A helical minibinder against a DnaD domain-containing protein

The binder covered a surface near the C-terminus of a DnaD domain-containing protein from Kandleria vitulina. One part of that surface was a helix and its preceding loop, bearing two arginines and a tyrosine. The other was the tail of the chain, rich in phenylalanine and tryptophan. The binder, an 80-residue protein, lay against both with two helices. All structures and binding effects described here were inferred by computation, and none was observed experimentally.

Target sequence: MNLDIIDYGCVDWNTLLLVKGKQLNLTDEDIHILMLMMTCHKLNIRPITPQCLSRYSSLALSRIDEIMLKLINGHFVNRCNGQLDFKPIQMKLLDEKEEKKEDVNLVSFFEESFGRSLSVTEIGFINDFKRSGYDDEMIMDAVKEAVKANVKNFRYVERILQNWSEYGKVIKTKEEESVSSFSDEVKDFKWWG

Starting binder sequence: SLRREVERAFEQEKDNLRADRRIALDEFGRNVARARRQGTADERRDRRALRRILRKFERAQERTQRAFDRSMRAVEELEQ

A model of the two together, with the target as the first chain:
Amino acid sequence: MNLDIIDYGCVDWNTLLLVKGKQLNLTDEDIHILMLMMTCHKLNIRPITPQCLSRYSSLALSRIDEIMLKLINGHFVNRCNGQLDFKPIQMKLLDEKEEKKEDVNLVSFFEESFGRSLSVTEIGFINDFKRSGYDDEMIMDAVKEAVKANVKNFRYVERILQNWSEYGKVIKTKEEESVSSFSDEVKDFKWWG
Amino acid sequence: SLRREVERAFEQEKDNLRADRRIALDEFGRNVARARRQGTADERRDRRALRRILRKFERAQERTQRAFDRSMRAVEELEQ
């Protein structure tokens, strides 16, 4: 793909967001905020902050902040030296990935990741995830998070996906610190393991 | 066999409770982190909420164990 085309300004990014946003697992609110961010960037309306965007959106400031963090953490937008870089979402919108034979690859991925065969019920969960609009990359990332947490269970994967749909994709690296202050109390309760 | 099916169901239910417990703890952690960012954190309230979550799952674990024990006794009676 020729990345220089992105820099020429000949692509209508807002149209692509409207028609392809769901394929990228973006909610209507995500698309709204992302369109505002890219429009402010194009028009040199700066700084592109939750406070700035609140002038153009009926969403609450805290919700705008959550969505902007979701977009950055989900690698749709890069933040570098206080500047926003929209090339990640632009690349995803121009990507013509064909629909893959996802069910076969997903079943194998789950079995390798969890280290066991899947039941009929668990295969049904995979179909449910697809009907809910999650693409393979999102599902696979949720599986990776579940394995990282050592909770190799489809209900947990489903919860991760639901949280990402509502609050933005989060890779647990920085937020785990706030829970550690209660770790002694968690360890004191008896549990099956 | 019936015994193995009951044992499999018990292992699945334990696994589901582990997942549900982790879900509840993750939600608690997010709420605490949000409150700290907003300056509304209350450590005493948070400790009480955490203890309630943990006791809920401790009770669920006990109920699940009792249900398994009952099912295994019924299996033993049928195998007579």

Below, residues numbered up to 80 belong to the binder and those above 100 to the target. Each mutant was built from, and compared with, the best design so far, initially the starting sequence.

1. N16T+R18Y+L54G was predicted to be severely damaging, and the model could not place it reliably. Asn16 had hydrogen-bonded to the target's Asn153 and rested against Arg155, Arg18 had grazed Trp191 and Trp192, and Leu54 had lain against Glu185. Threonine and especially glycine suit a helix poorly, which may have compounded any lost contacts.

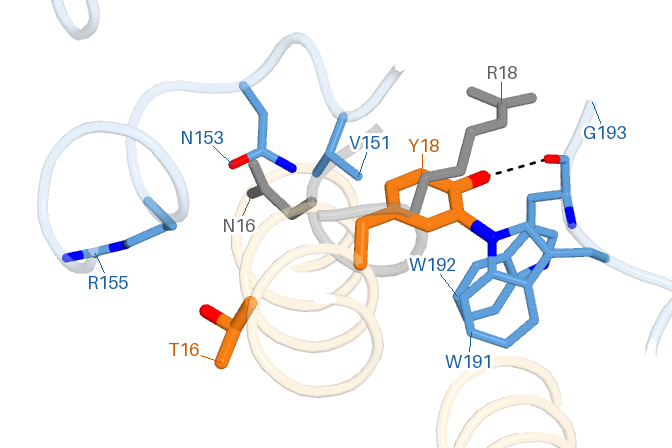
The R18Y and N16T changes near Asn153, Arg155, Trp191 and Trp192, with old side chains in gray, new ones in orange and target residues in blue. These views use one predicted model apiece and draw its polar contacts as dashes; the text counts only contacts that most of the models share.

2. D20A+R36K was expected to be a much weaker binder, with no dependable binding geometry. Asp20 had formed a salt bridge with the target's Arg155, which alanine cannot do. Lysine kept the charge of Arg36 but might not have reproduced its hydrogen bond to Ser181. The two effects could not be separated.

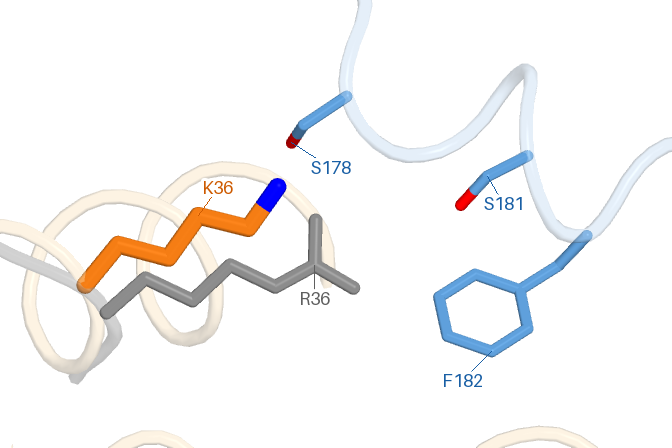
The R36K change beside Ser178, Ser181 and Phe182.

3. R22E+L54I+Q65I gave a predicted loss, and its position on the target was uncertain. Arg22 had lain across Ala149, Val151 and Tyr156 and donated a hydrogen bond to the Ala149 backbone, which a charged glutamate cannot supply. Isoleucine likewise could not replace the bond from Gln65 to Trp192, and at position 54 it altered the shape facing Glu185.

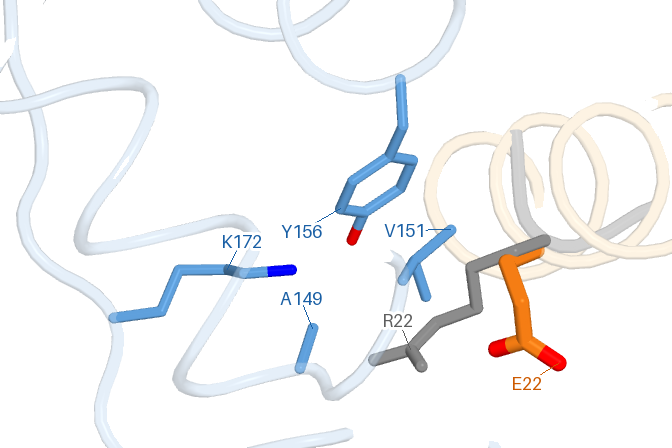
The R22E change with Ala149, Val151, Tyr156 and Lys172.

4. R21G+D26K+F28R was a far poorer predicted binder and found no settled orientation. Three contacts were at stake: Arg21 against Trp191, the hydrogen bond from Asp26 to Tyr156, and Phe28 against Phe182. Deleting one side chain, reversing a charge and replacing a nonpolar ring with a cation could each have contributed.

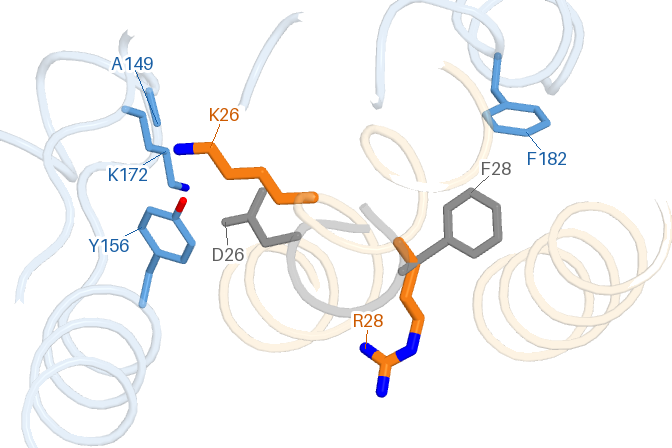
The F28R and D26K changes near Tyr156, Lys172 and Phe182, with the mutant laid onto the earlier design's pose.

5. A19P+L50M was predicted to be very harmful, leaving no trustworthy complex. Ala19 had touched the target's Asn153 from within the first helix, and Leu50 had met Phe182 from the second. Methionine is a mild substitute for leucine, so the likelier culprit was proline, which interrupts helical hydrogen bonding, though neither was tested alone.

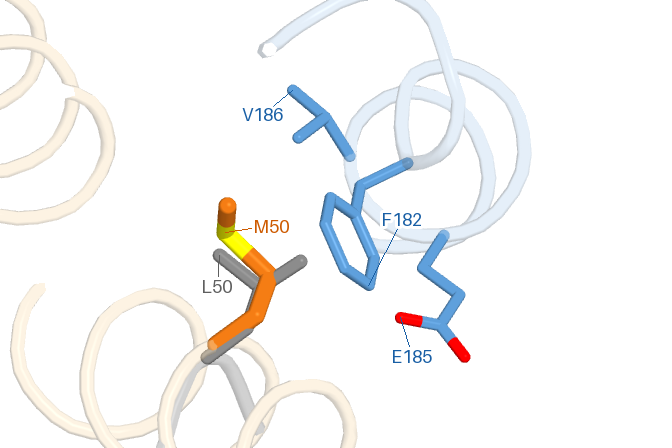
The L50M change near Phe182, Glu185 and Val186, with the mutant superposed on the earlier design's pose.

6. D15E alone produced a large predicted loss, and the binder's placement became unreliable. Asp15 had hydrogen-bonded to Asn153 in the target's loop. Glutamate carries the same charge one methylene farther out and can also accept hydrogen bonds, so the contacts did not explain an effect of this size.

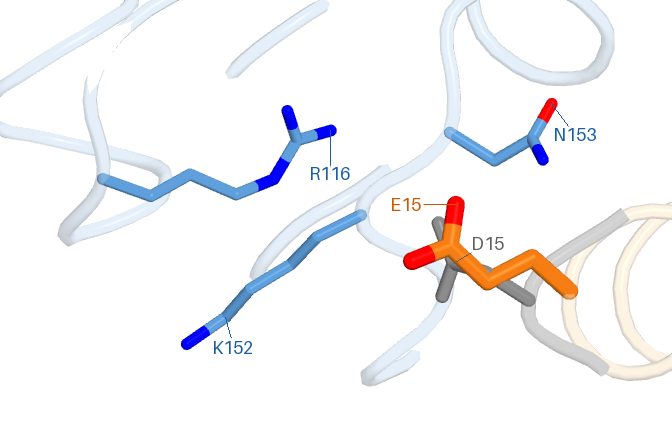
The D15E change with Arg116, Lys152 and Asn153.

7. R22E+I23L+L50I was expected to bind far more weakly and could not be docked with assurance. Glutamate again replaced the arginine that bonded to the Ala149 backbone. The other changes kept size and hydrophobicity but moved a branch point, possibly disturbing the fit of Ile23 against Tyr156 and Arg159, or of Leu50 against Phe182.

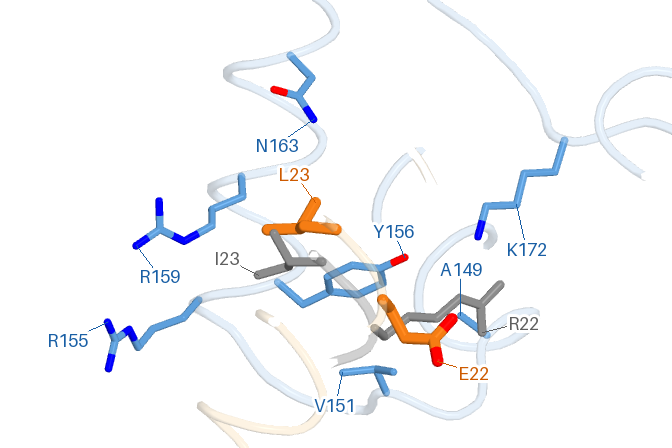
The R22E and I23L changes near Ala149, Val151, Tyr156 and Arg159.

8. D20N was predicted to be strongly damaging, with no well-defined complex. Asparagine has almost the shape of aspartate but lacks the charge that had paired with the target's Arg155. Together with the earlier mutant containing D20A, this single change suggested that the salt bridge was an important anchor.

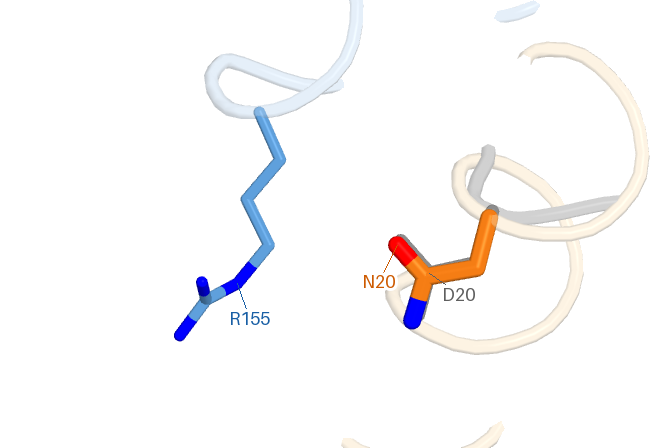
The D20N change beside Arg155.

9. F10M+R18Q+Q61L was predicted to be tolerated, but offered no advantage and was not kept. Met10 lacked the contact Phe10 had made with Trp192, while Gln18 remained peripheral. Leu61 still lay against Trp191 and Trp192, without glutamine's hydrogen bond to the backbone. Thr64 and Gln65 also let go of Trp192, perhaps offset by new contacts of Arg51 with Phe189 and Leu54 with Val186.

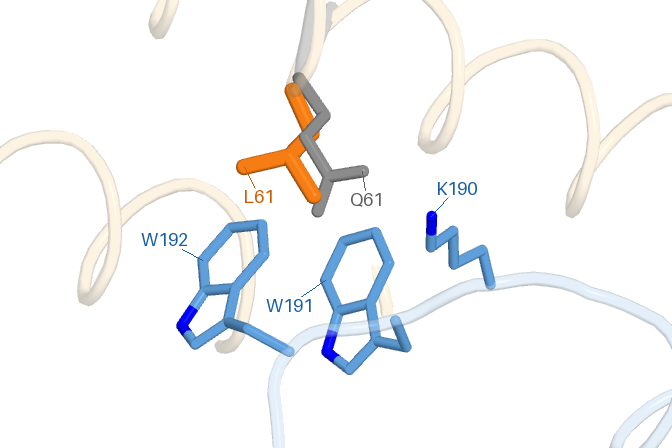
The Q61L change with Lys190, Trp191 and Trp192.

10. A19V was predicted to be advantageous and became the best design so far. Where alanine had reached only Asn153, valine also touched Val151, Arg155 and Tyr156, its two methyl groups apparently filling space between the target's loop and helix. Farther along the binder, Asp26 settled against Tyr156, Arg30 met Tyr167, and the Gly29 backbone bonded to Ser178. The predicted gain came even though Asn16 gave up its bond to Asn153 and its packing against Arg155, and Arg22 its bond to the Ala149 backbone.

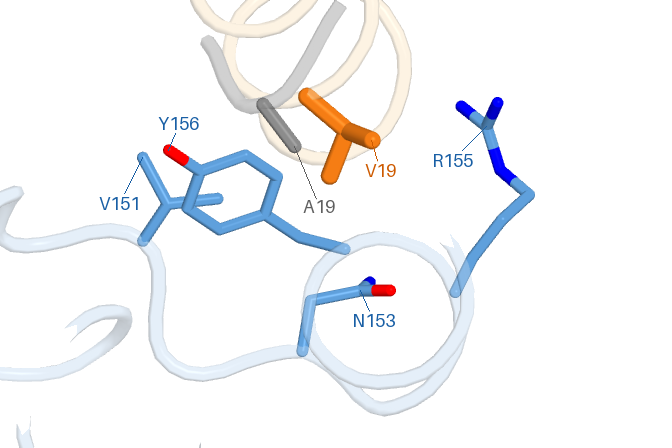
The A19V change among Val151, Asn153, Arg155 and Tyr156.

11. R21Y+R30I+A33R was predicted to be harmless, though no better, and was set aside. Tyr21 spanned Phe189 and Trp191, where arginine had reached only the tryptophan. Ile30 removed a positive charge from near Arg159 and touched Asn163 as well as Tyr167, while Arg33 found no lasting partner. These apparent benefits may have been balanced by losses elsewhere, including the Gly29 bond to Ser178 and the Leu54 contact with Val186.

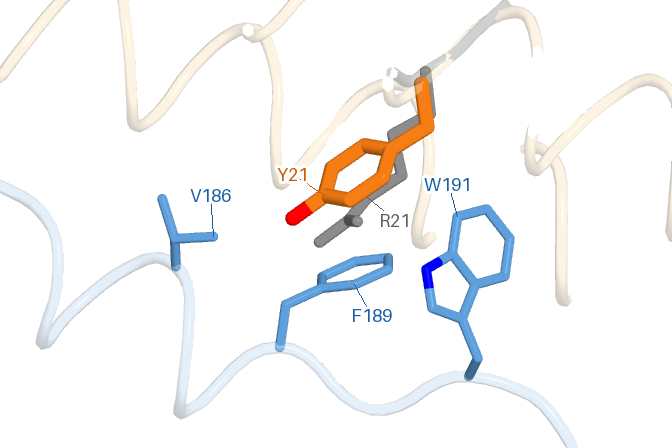
The R21Y change near Val186, Phe189 and Trp191, with the old binder laid onto the new pose.

12. R22Y+L54F+E58D incurred a large predicted loss, and no reliable arrangement emerged. Rigid rings replaced Arg22, over Ala149, Val151 and Tyr156, and Leu54, against Glu185, Val186 and Phe189, and either may have crowded its site. Shortening Glu58 also put at risk its contact with Phe189 and its hydrogen bond to the Lys190 backbone.

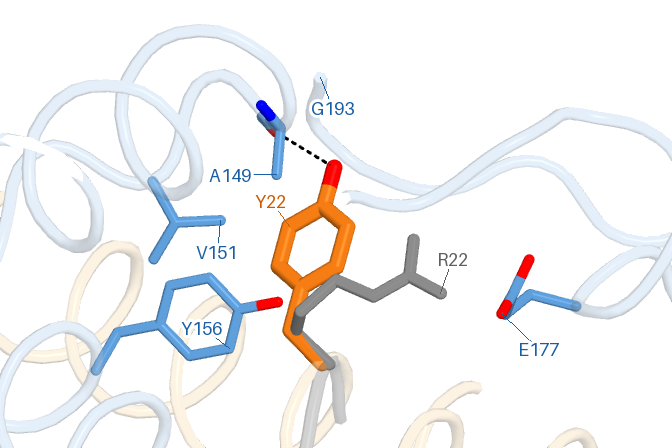
The R22Y change with Ala149, Val151 and Tyr156.

13. K14I+V19I was a much poorer predicted binder, of uncertain orientation. Lys14 had rested against Trp192, and isoleucine lacks its reach and charge. Val19 was already in contact with four target residues, so an extra carbon may have overfilled that site, although the paired change left this unproven.

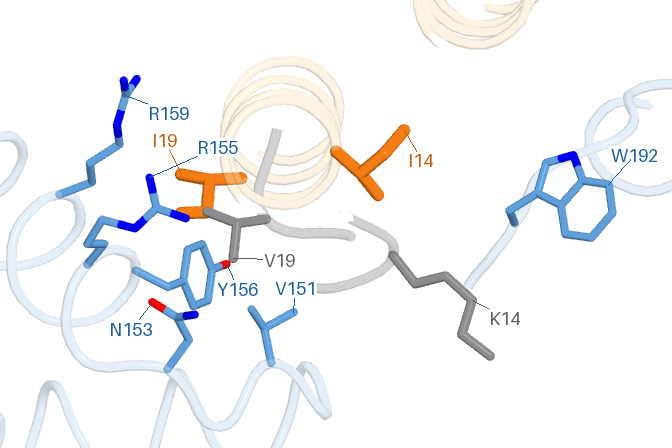
The V19I and K14I changes near Val151, Asn153, Arg155, Tyr156 and Trp192.

14. V19I+R22E was also predicted to be severely damaging, again without a dependable complex. Both positions had contacted Val151 and Tyr156, so the mutant added bulk and reversed a charge over one small, largely nonpolar patch. Each change had appeared before in a predicted loss, but never alone, and the blame could not be divided.

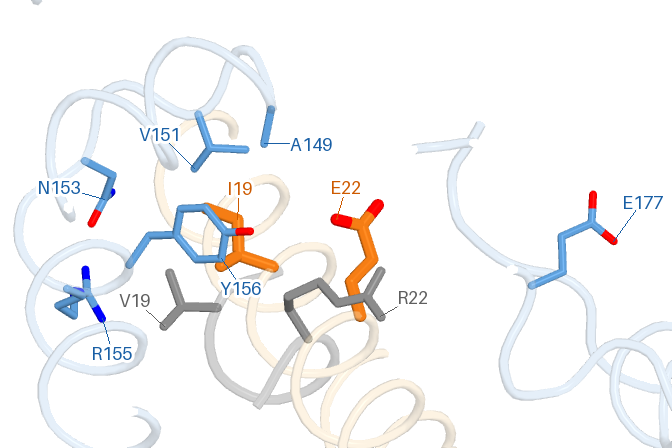
The V19I and R22E changes near Ala149, Val151, Asn153, Arg155 and Tyr156.

15. R21Y+R22Q+V32I was expected to be a stronger binder and replaced A19V as the best design so far, retaining Val19. Tyr21 again spanned Phe189 and Trp191, Gln22 kept the contacts with Ala149, Val151 and Tyr156, and Ile32 remained against Phe182. Arg18 now bonded to the Ala149 backbone, and Leu25 and Leu50 reached Val186, although Val19 lost touch with Val151 and Gly29 with Ser178. Broader coverage of the tail was a plausible cause, but no single change could be credited, and Tyr21 had brought no net gain with other partners.

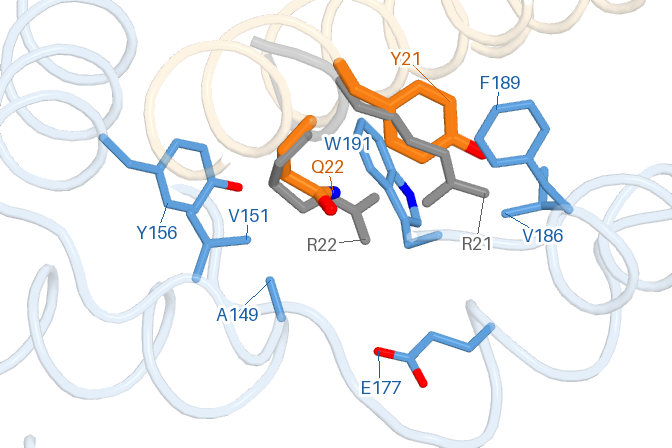
The R22Q and R21Y changes with Ala149, Val151, Tyr156, Phe189 and Trp191.

16. Q22V+L54F was predicted to be highly harmful, and the model no longer placed the binder securely. Short, branched valine may not have covered Ala149, Val151 and Tyr156 as glutamine had. Phenylalanine, replacing Leu54 against Glu185 and Phe189, figured in a large predicted loss for the second time, consistent with a poor fit there.

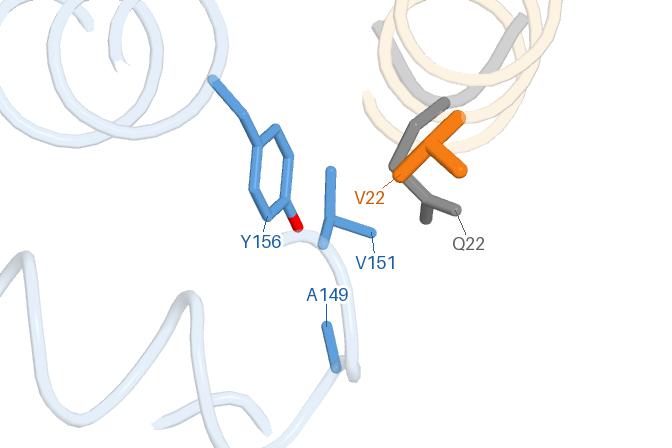
The Q22V change beside Ala149, Val151 and Tyr156.

17. F28L left predicted binding essentially unchanged and was not carried forward. Phe28 had rested against the target's Phe182, whereas leucine touched Val179 instead. An aromatic ring thus seemed dispensable here, perhaps because one nonpolar contact replaced another and other binder residues still surrounded Phe182.

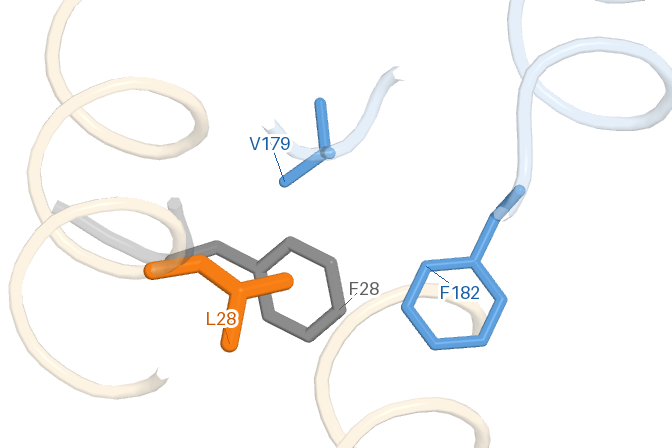
The F28L change with Val179 and Phe182.

18. D15E+N16D was predicted to be helpful and became the best design so far. Asp15 had by now only grazed Asn153, and the longer glutamate formed a hydrogen bond to it. Asp16 kept a backbone hydrogen bond to Arg155 and added a salt bridge, joining Asp20 around that arginine. Since D15E alone had been strongly damaging in the starting design's predictions, its effect apparently depended on Asp16 or on the intervening changes.

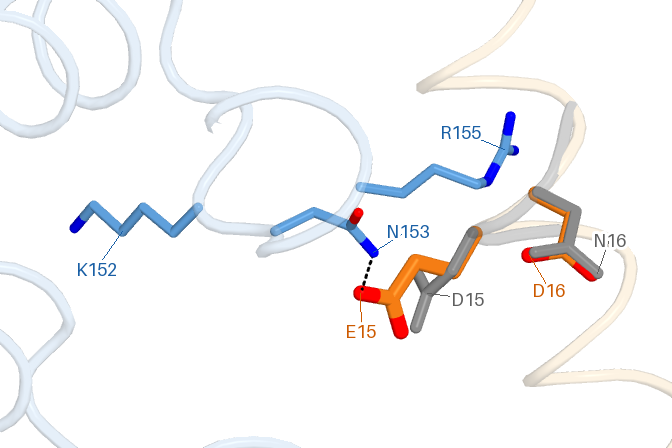
The N16D and D15E changes near Lys152, Asn153 and Arg155.

The best design overall was this last mutant, D15E+N16D+A19V+R21Y+R22Q+V32I relative to the start. It was a far better predicted binder than the starting design, with a confidently modelled interface.

Final binder sequence: SLRREVERAFEQEKEDLRVDYQIALDEFGRNIARARRQGTADERRDRRALRRILRKFERAQERTQRAFDRSMRAVEELEQ

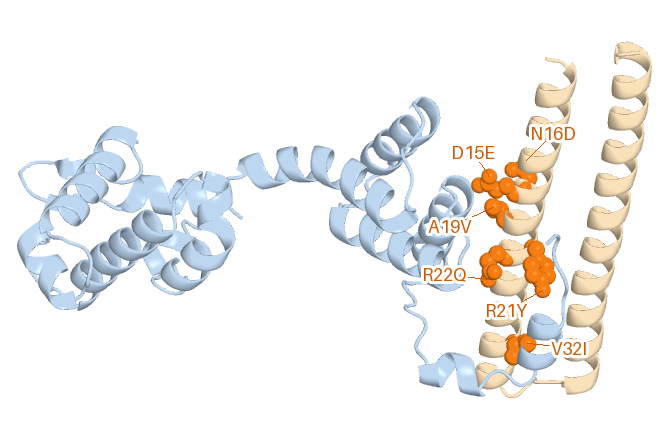
The whole final complex, with the target in pale blue, the binder in pale orange and side chains that differ from the start as orange spheres.

On the target's helix and loop, the predictions favored acidic groups around a compact nonpolar contact. Arg155 called for a carboxylate at binder position 20 and accepted another at 16, alongside Glu15 bonded to Asn153. Valine at 19 suited the space beside Asn153, Arg155 and Tyr156 better than alanine. Tyr156 was further covered by Ile23, Asp26 and a long, flexible, nonacidic side chain at 22, either glutamine or arginine.

On the tail, the predictions favored broad nonpolar coverage: Tyr21 across Phe189 and Trp191, Leu17 and Gln61 against the two tryptophans, and Phe28, Ile32 and Leu50 around Phe182. Leu54 lay against Glu185 and Phe189, while Arg47 and Arg51 paired with Glu185. Position 28 also accepted leucine, and positions 10, 18 and 61 tolerated a joint substitution.

The clearest thing to avoid was neutralizing Asp20. The predictions also disfavored mutants with proline or isoleucine at 19, glutamate, tyrosine or valine at 22, glycine at 21, or glycine, isoleucine or phenylalanine at 54, although all of these were tested only in combination with other changes.